Mutating a minibinder against a NUDIX hydrolase

The target is a NUDIX hydrolase: MRVEPRRAASLPAGLRRRPYCGKVPVPTPAPPEGRPPVRPTLRRVDETSAGGLVLDRLGPTARGALIGRMDRRGRLLWSLPKGHVEKGEAEPETAVREVAEETGIRGTVVGKLGAIDFWFVADGRRVHKTVHHYLLVADDPVHGLELSDADVEVSEVAWVPLAELAGRLAYADERRLLERVPALLAETA

The starting binder is: MEELLEELLEKFKEAGYEEEDFQLNNPTEEGEPVPVQLDPDVDKEDAREVLKDLIEEYNLEIV

Here is the predicted structure of the unmutated complex.
């Protein structure tokens, strides 16, 4: 019996998709040539995003929607939906929009979980990114999860029980945000 | 933090890591170690060993 000679496993791993710095900037003109070395040498860019955790209901039996993105080695990493704040958009509006785009769930803001700052390099630029996270509740609890369109790097979406969220999230800063969920739920109860 | 990031990029590269292998997060409060979040593909225990001197010199914490 002949073994299939083609292995496609390396192609997805070569995409270099990282959940919080995995975006590839749109094509830009080549930078000016001959730039003198300066310390610090990299250009600084500030980026602001918003997103959050949408719950299917309020209360201790709630489930939250997480998104799965493939890392550069093809492993599925779970994280909170988020995206860039667009011109003229308030952060809570961005959170509602991005959560809906990435999970298919429209929600209403319950309160703020917090903000996460990170510093990294992308395309030769120093990026300071701030992500404002909100707790949301789904407007329609019977609404099913829906993968966003193909131009979003989300591979999977899932409802995850509240008690299991910390074990599922790949990133420590997002896990820390969960610490505020009980307080926000108590305020709405 | 921008200056720290740029300096660590060179040091991490010398130790065999890529620019996209790490990011810096906010410390809980001033004076606390700066959290370094590694790409999940990177073995944290290996990184703690390889970067031991950098972790101490720059007051870092692999998270």
């Amino acid at each position: 019996m002949r073994v299939e000679p083609r292995r496609a496993a390396s192609l997805p791993a070569g995409l270099r998709r990282r959940p919080y710095c995995g975006k590839v900037p749109v094509p830009t003109p080549a930078p000016p040539e001959g730039r003198p070395p300066v310390r610090p040498t990299l250009r600084r860019v500030d980026e602001t995003s918003a997103g959050g955790l949408v719950l299917d209901r309020l209360g201790p039996t709630a489930r939250g929607a997480l998104i799965g993105r493939m890392d550069r080695r093809g492993r599925l990493l779970w994280s909170l939906p988020k995206g860039h704040v667009e011109k003229g958009e308030a952060e809570p509006e961005t959170a509602v929009r991005e959560v809906a785009e990435e999970t298919g769930i429209r929600g209403t803001v319950v309160g703020k979980l917090g903000a996460i700052d990170f510093w990294f390099v992308a395309d030769g630029r120093r990026v300071h990114k701030t992500v404002h996270h909100y707790l949301l509740v789904a407007d329609d609890p019977v609404h099913g999860l829906e993968l966003s369109d193909a131009d979003v790097e989300v591979s999977e979406v899932a409802w995850v029980p509240l008690a299991e969220l910390a074990g599922r999230l790949a990133y420590a800063d997002e896990r820390r945000l969960l610490e505020r969920v009980p307080a926000l739920l108590a305020e709405t109860a | 933090m921008e200056e720290l990031l740029e300096e660590l990029l060179e040091k991490f590269k010398e130790a065999g890591y890529e620019e996209e292998d790490f990011q810096l997060n906010n410390p809980t409060e001033e004076g606390e170690p700066v959290p370094v979040q590694l790409d999940p593909d990177v073995d944290k225990e290996d990184a703690r060993e390889v970067l031991k001197d950098l972790i101490e010199e720059y007051n870092l914490e692999i998270v």

All structures and binding effects described here are computed predictions, not measurements.

Trial 1. What does Leu9Arg/Asp21Tyr/Phe22Tyr do to the starting design's binding?

Result: Predicted binding is greatly reduced. Originally, binder Leu9 rests on target Val121, and binder Asp21 forms a salt bridge with target Arg72. Adding charge at a hydrophobic contact while removing it from an ion pair may explain the loss, but the variant cannot be placed reliably.

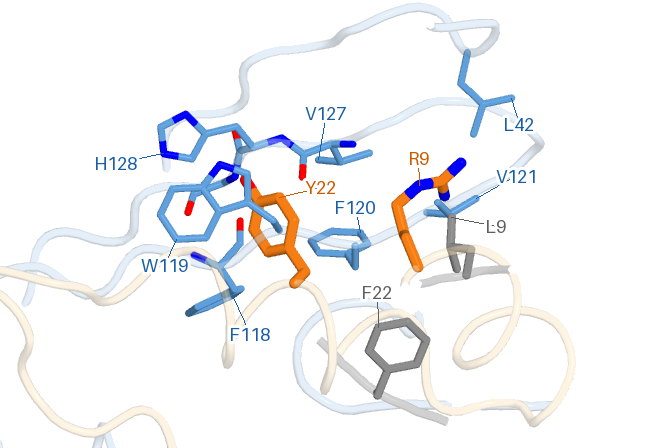
Phe22Tyr and Leu9Arg, with old side chains gray, new ones orange, and target residues including Phe120 and Val121 blue. In every panel, a dashed line is a polar contact in that particular model; the description keeps to bonds found in a majority of the models.

Trial 2. Does Met1Gln/Phe22Asp/Gln23Arg outperform the incumbent, the best design so far?

Result: No, it is predicted to underperform badly, with no dependable binding geometry. Binder Met1 and Gln23 originally lie against target Trp119 and Phe118, while binder Phe22 grazes target Phe120. More polar replacements may suit this aromatic stretch poorly.

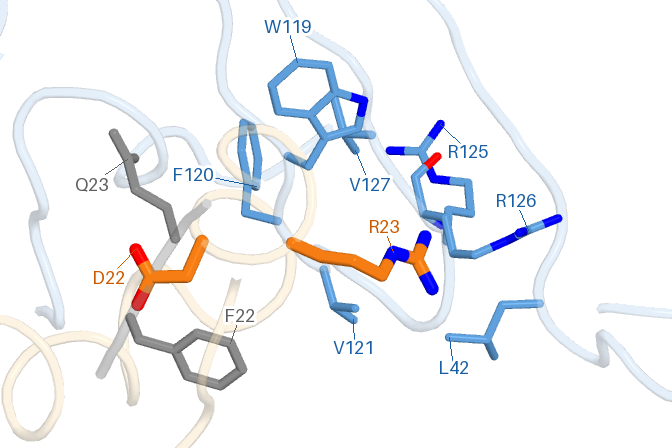
Gln23Arg and Phe22Asp, with target Trp119, Phe120 and Val121.

Trial 3. Would you expect Asp21Asn/Leu24Tyr/Thr28Tyr to destabilise the complex?

Result: Yes, severe destabilisation is predicted, and the new contacts are uncertain. Binder Asp21 loses the charge that pairs with target Arg72. Binder Leu24 touches target Trp119 and shares a backbone hydrogen bond with it, a strand pairing that bulkier tyrosine might crowd.

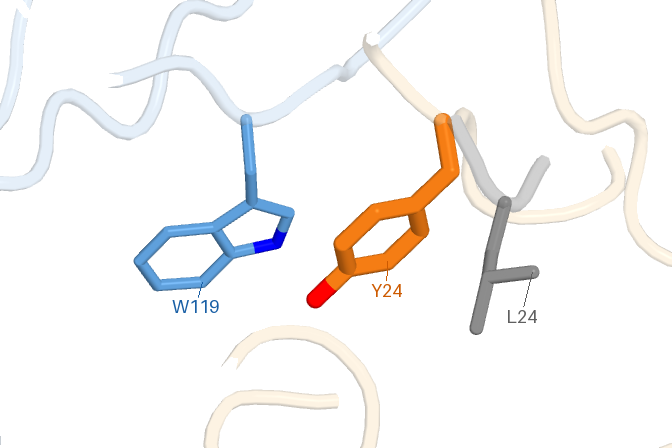
Leu24Tyr, with target Trp119.

Trial 4. Is binding up, down or flat after Glu2Tyr/Leu5Ile/Asn26Phe?

Result: Far down in the prediction, which finds no convincing placement. The aromatic replacements cannot reproduce binder Glu2's salt bridge to target Arg44 or binder Asn26's side-chain hydrogen bond to target Asp117. Isoleucine may also fit target Trp119, Phe120 and Val121 less well than binder Leu5.

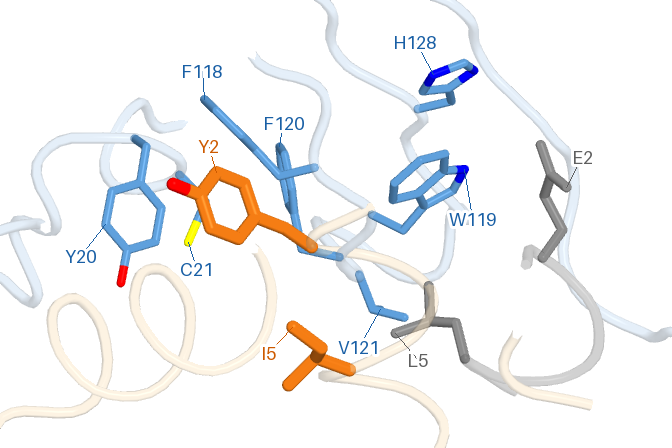
Leu5Ile and Glu2Tyr, with target Trp119, Phe120 and Val121.

Trial 5. How does Glu2Arg/Glu6Asp/Leu9Lys affect binding?

Result: Modelled binding falls sharply, leaving no trustworthy arrangement. In the incumbent's first helix, Glu2 and Glu6 pair with target Arg44 and Arg126, and Leu9 meets target Val121. Two new positive charges probably clash with this basic, partly hydrophobic surface.

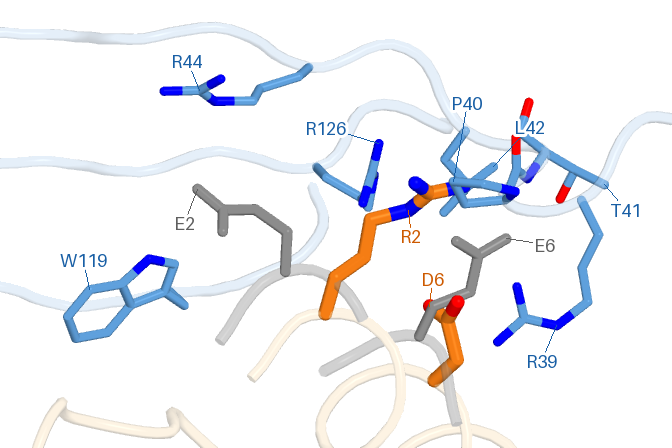
Glu6Asp and Glu2Arg, with target Arg44, Trp119 and Arg126.

Trial 6. Does Val42Leu bind better than the incumbent?

Result: No, they are predicted to perform alike. Neither side chain at this binder loop position holds a lasting target contact. As the binder shifts, its Glu19 gains a hydrogen bond to the target Asp123 backbone, while its Pro40 lets go of target Arg75 and Leu77.

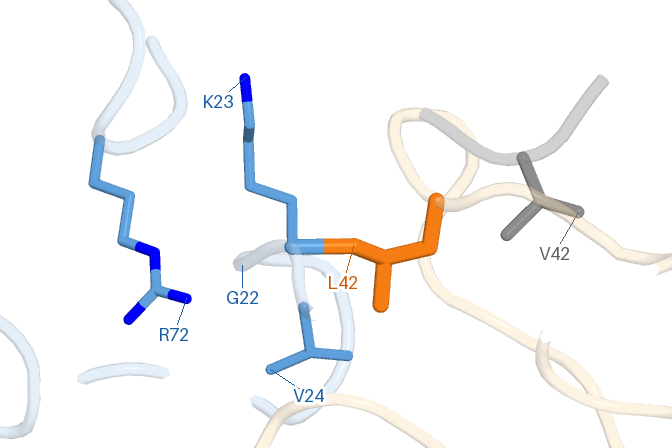
Val42Leu, with target Lys23, Val24 and Arg72.

Trial 7. Is Glu18Asp likely to destabilise the complex?

Result: No, computed stability stays about the same. Binder Glu18 only brushes target Arg72, so shortening it probably sacrifices little. The binder moves, and its Asp41 loses a salt bridge to target Arg75 without evident cost.

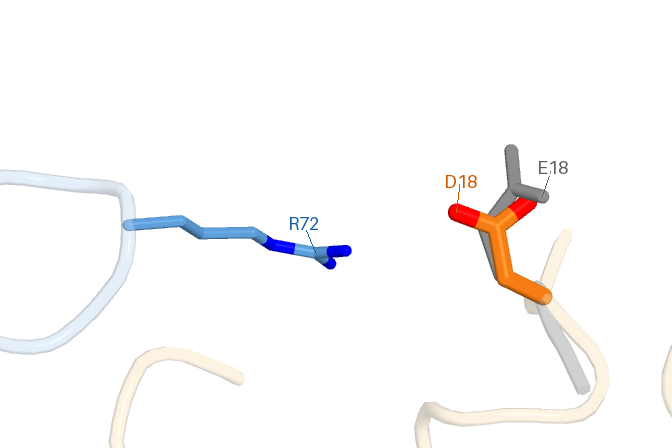
Glu18Asp, with target Arg72.

Trial 8. Up, down or flat: where does binding go after Glu2Arg/Glu20Met/Leu38Ala?

Result: Down, by prediction, with the bound geometry unresolved. Binder Glu2 reverses charge beside target Arg44, and binder Glu20 gives up the carboxylate that bridges target Arg16 and Arg72. Either could matter, as could an indirect effect from binder Leu38, which has no stable target contact.

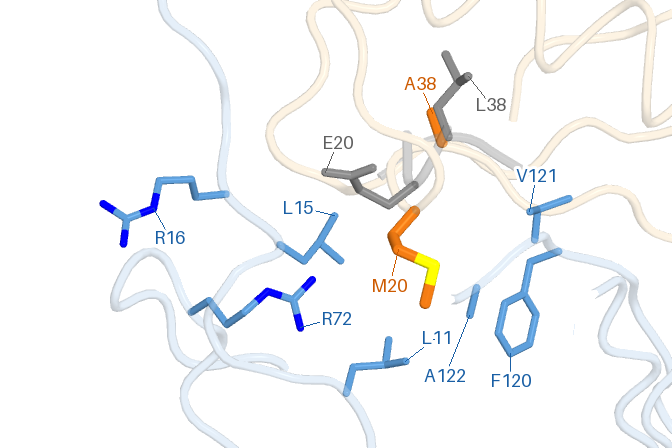
Glu20Met and Leu38Ala, with target Arg16, Arg72 and Phe120.

Trial 9. What is the binding consequence of Gln23Lys/Thr28Glu/Val42Leu?

Result: Predicted binding is enhanced, and this variant replaces the starting design as incumbent. On the binder's first strand, Lys23 keeps the contact with target Phe118 and adds a salt bridge to target Asp173. In the following loop, Glu28 pairs with target Arg176, which threonine hardly reaches.

The shifted binder also gains a backbone hydrogen bond to target Asp117 and salt bridges to target Arg73 and Arg126. Since Val42Leu alone makes little difference, the two new charges are the likelier contributors, though neither is isolated.

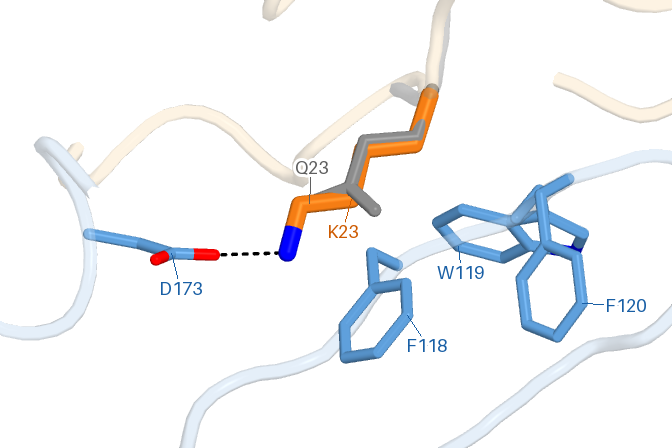
Gln23Lys, with target Phe118 and Asp173.

Trial 10. Does Asn26Thr outperform the incumbent?

Result: Yes, by a wide predicted margin, and it is carried forward. Just past the binder's first strand, Thr26 keeps asparagine's contacts with target Asp117 and adds another hydrogen bond to that residue's backbone. Its short, hydroxyl-bearing side chain seems well suited to this strand edge. Binder Leu42 also settles against target Arg73.

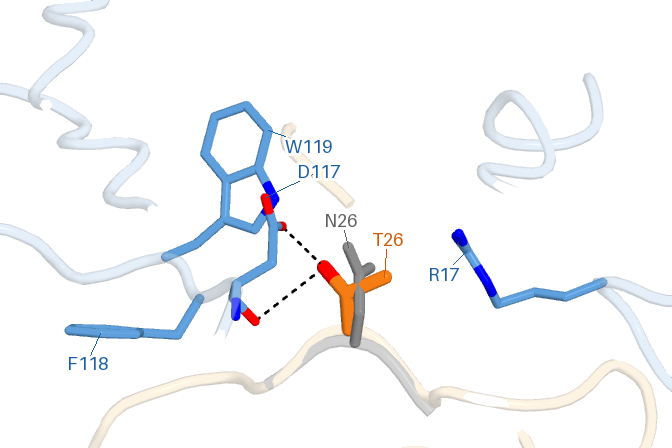
Asn26Thr, with target Asp117, Phe118 and Trp119.

Trial 11. Would Glu6Asp destabilise the complex?

Result: No, stability is expected to stay much the same, and the incumbent stands. Binder Asp6 retains the salt bridge to target Arg126 but loses glutamate's packing against it, suggesting that charge matters more than length here.

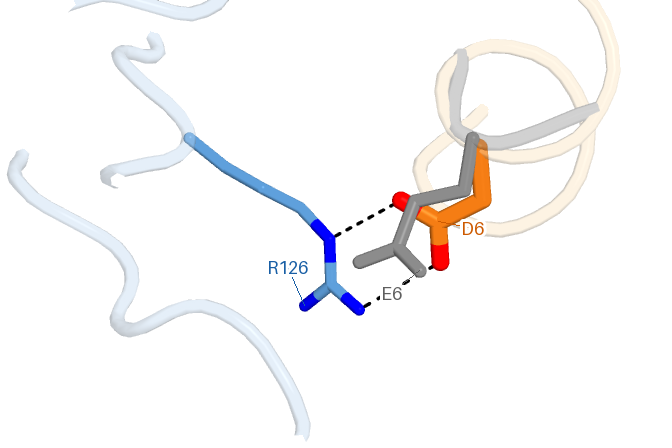
Glu6Asp, with target Arg126.

Trial 12. Does binding go up, down or stay flat with Met1Tyr/Glu2Phe/Pro27Tyr?

Result: Steeply down in the model, with no credible docking. Binder Glu2 bridges target Arg44 and Arg126, which phenylalanine cannot do. Binder Met1 and Pro27 lack persistent target contacts in the incumbent, although replacing proline could loosen the loop beside Thr26.

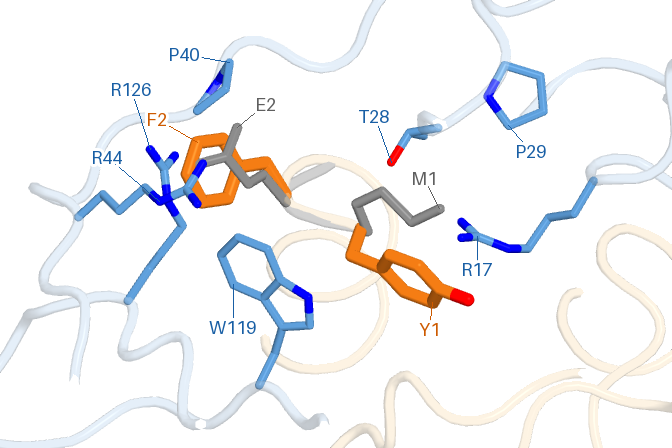
Glu2Phe and Met1Tyr, with target Arg44, Trp119 and Arg126.

Trial 13. What does Gln37Arg do to binding?

Result: Predicted binding is greatly reduced. On the binder's second strand, Gln37 touches target Tyr171 and hydrogen bonds to the target Ala172 backbone. Arginine trades that bond for contact with target Phe118 and a salt bridge to target Asp173.

Meanwhile, binder Lys23 loses its own bridge to that aspartate, and binder Thr26 loses both hydrogen bonds to the target Asp117 backbone. Despite other new contacts, arginine appears to compete for an occupied partner and displace a better arrangement.

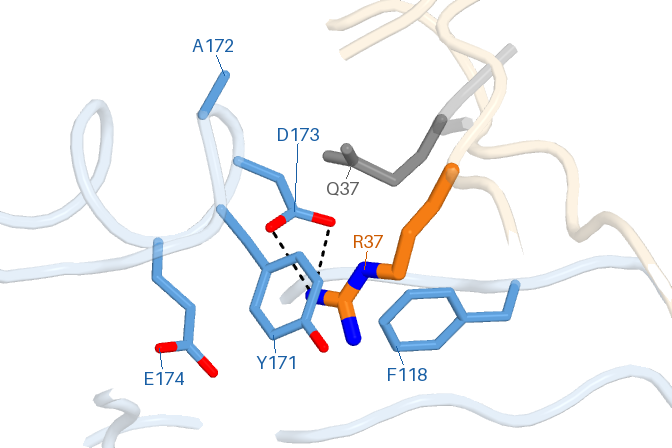
Gln37Arg, with target Phe118, Tyr171 and Asp173.

Trial 14. Does Glu2Gly/Glu30Asp/Tyr58Glu bind better than the incumbent?

Result: No, it is predicted to bind far worse, and its position is uncertain. Glycine removes binder Glu2's salt bridges and its packing against target Trp119, and may weaken the helix. Binder Glu30 and Tyr58 make no consistent target contacts, though effects on folding remain possible.

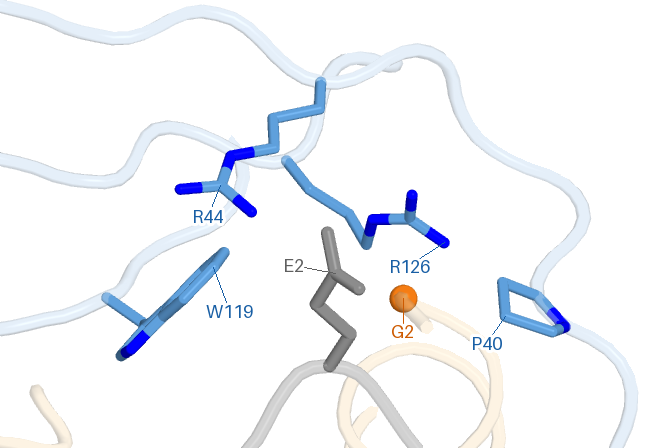
Glu2Gly, with target Arg44, Trp119 and Arg126.

Trial 15. Would you expect Glu6Asp/Asp39Glu/Glu56Val to destabilise the complex?

Result: No, the complex is predicted to be stabilised, and all three mutations are kept. Binder Asp39 pairs with target Arg73, whereas the longer Glu39 lies against target Tyr171 and hydrogen bonds to it. Binder Asp41 takes up the arginine.

Glu6Asp alone changes little, and binder position 56, in the second helix, has no steady partner on the target. Asp39Glu is thus a plausible contributor, but it is not tested separately.

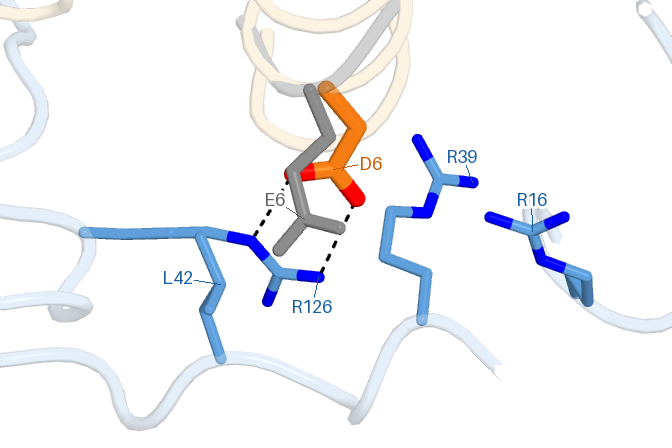
Glu6Asp, with target Arg39, Leu42 and Arg126.

Trial 16. Is binding up, down or flat after Glu2Asp/Leu5His/Leu24Ile?

Result: Far down, as computed, so the incumbent stays. Binder Asp2 keeps both salt bridges, and binder Ile24 keeps the backbone bond to target Trp119. Binder His5, however, loses leucine's contacts with target Phe120 and Val121, while binder Thr26 loses a hydrogen bond to target Asp117. Poorer hydrophobic packing is a reasonable but unproven explanation.

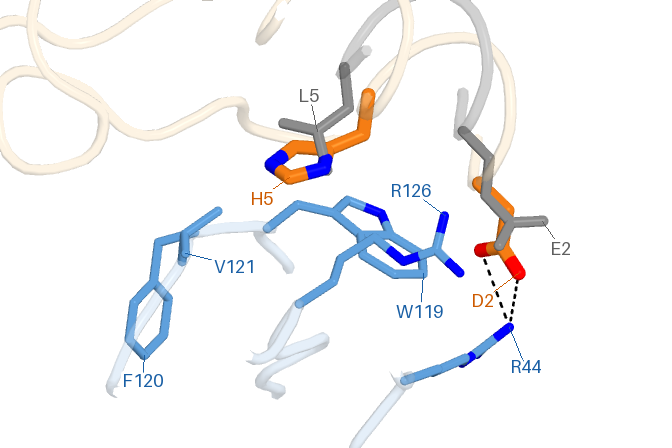
Glu2Asp and Leu5His, with target Arg44, Trp119, Phe120 and Val121.

The best design overall comes from trial 15 and is predicted to bind far better than the start. It carries Glu6Asp/Gln23Lys/Asn26Thr/Thr28Glu/Asp39Glu/Val42Leu/Glu56Val.

Its sequence is: MEELLDELLEKFKEAGYEEEDFKLNTPEEEGEPVPVQLEPDLDKEDAREVLKDLIVEYNLEIV

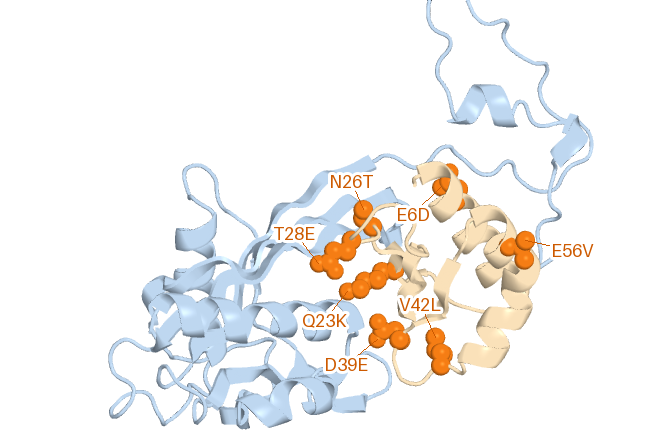
The final complex, with the target pale blue, the binder pale orange and side chains that differ from the start as orange spheres.

The predictions favor a first helix with acidic side chains at binder positions 2 and 6, facing target Arg44 and Arg126, and leucines at 5 and 9 covering the target's Trp119 to Val121 stretch. Either acid serves at 6. They also favor backbone pairing between binder position 24 and target Trp119, followed by threonine at 26 against target Asp117, the clearest single gain.

Around this core, the favored binder places Lys23 by target Asp173, Glu28 by target Arg176, and Gln37 and Glu39 on target Tyr171, with acidic loop residues near target Arg72 and Arg73. The predictions argue against arginine at binder position 37 alongside Lys23. Less certainly, because the mutations come in groups, they disfavor removing the acid at 2 or 21 and putting polar or charged side chains at 5 or 9.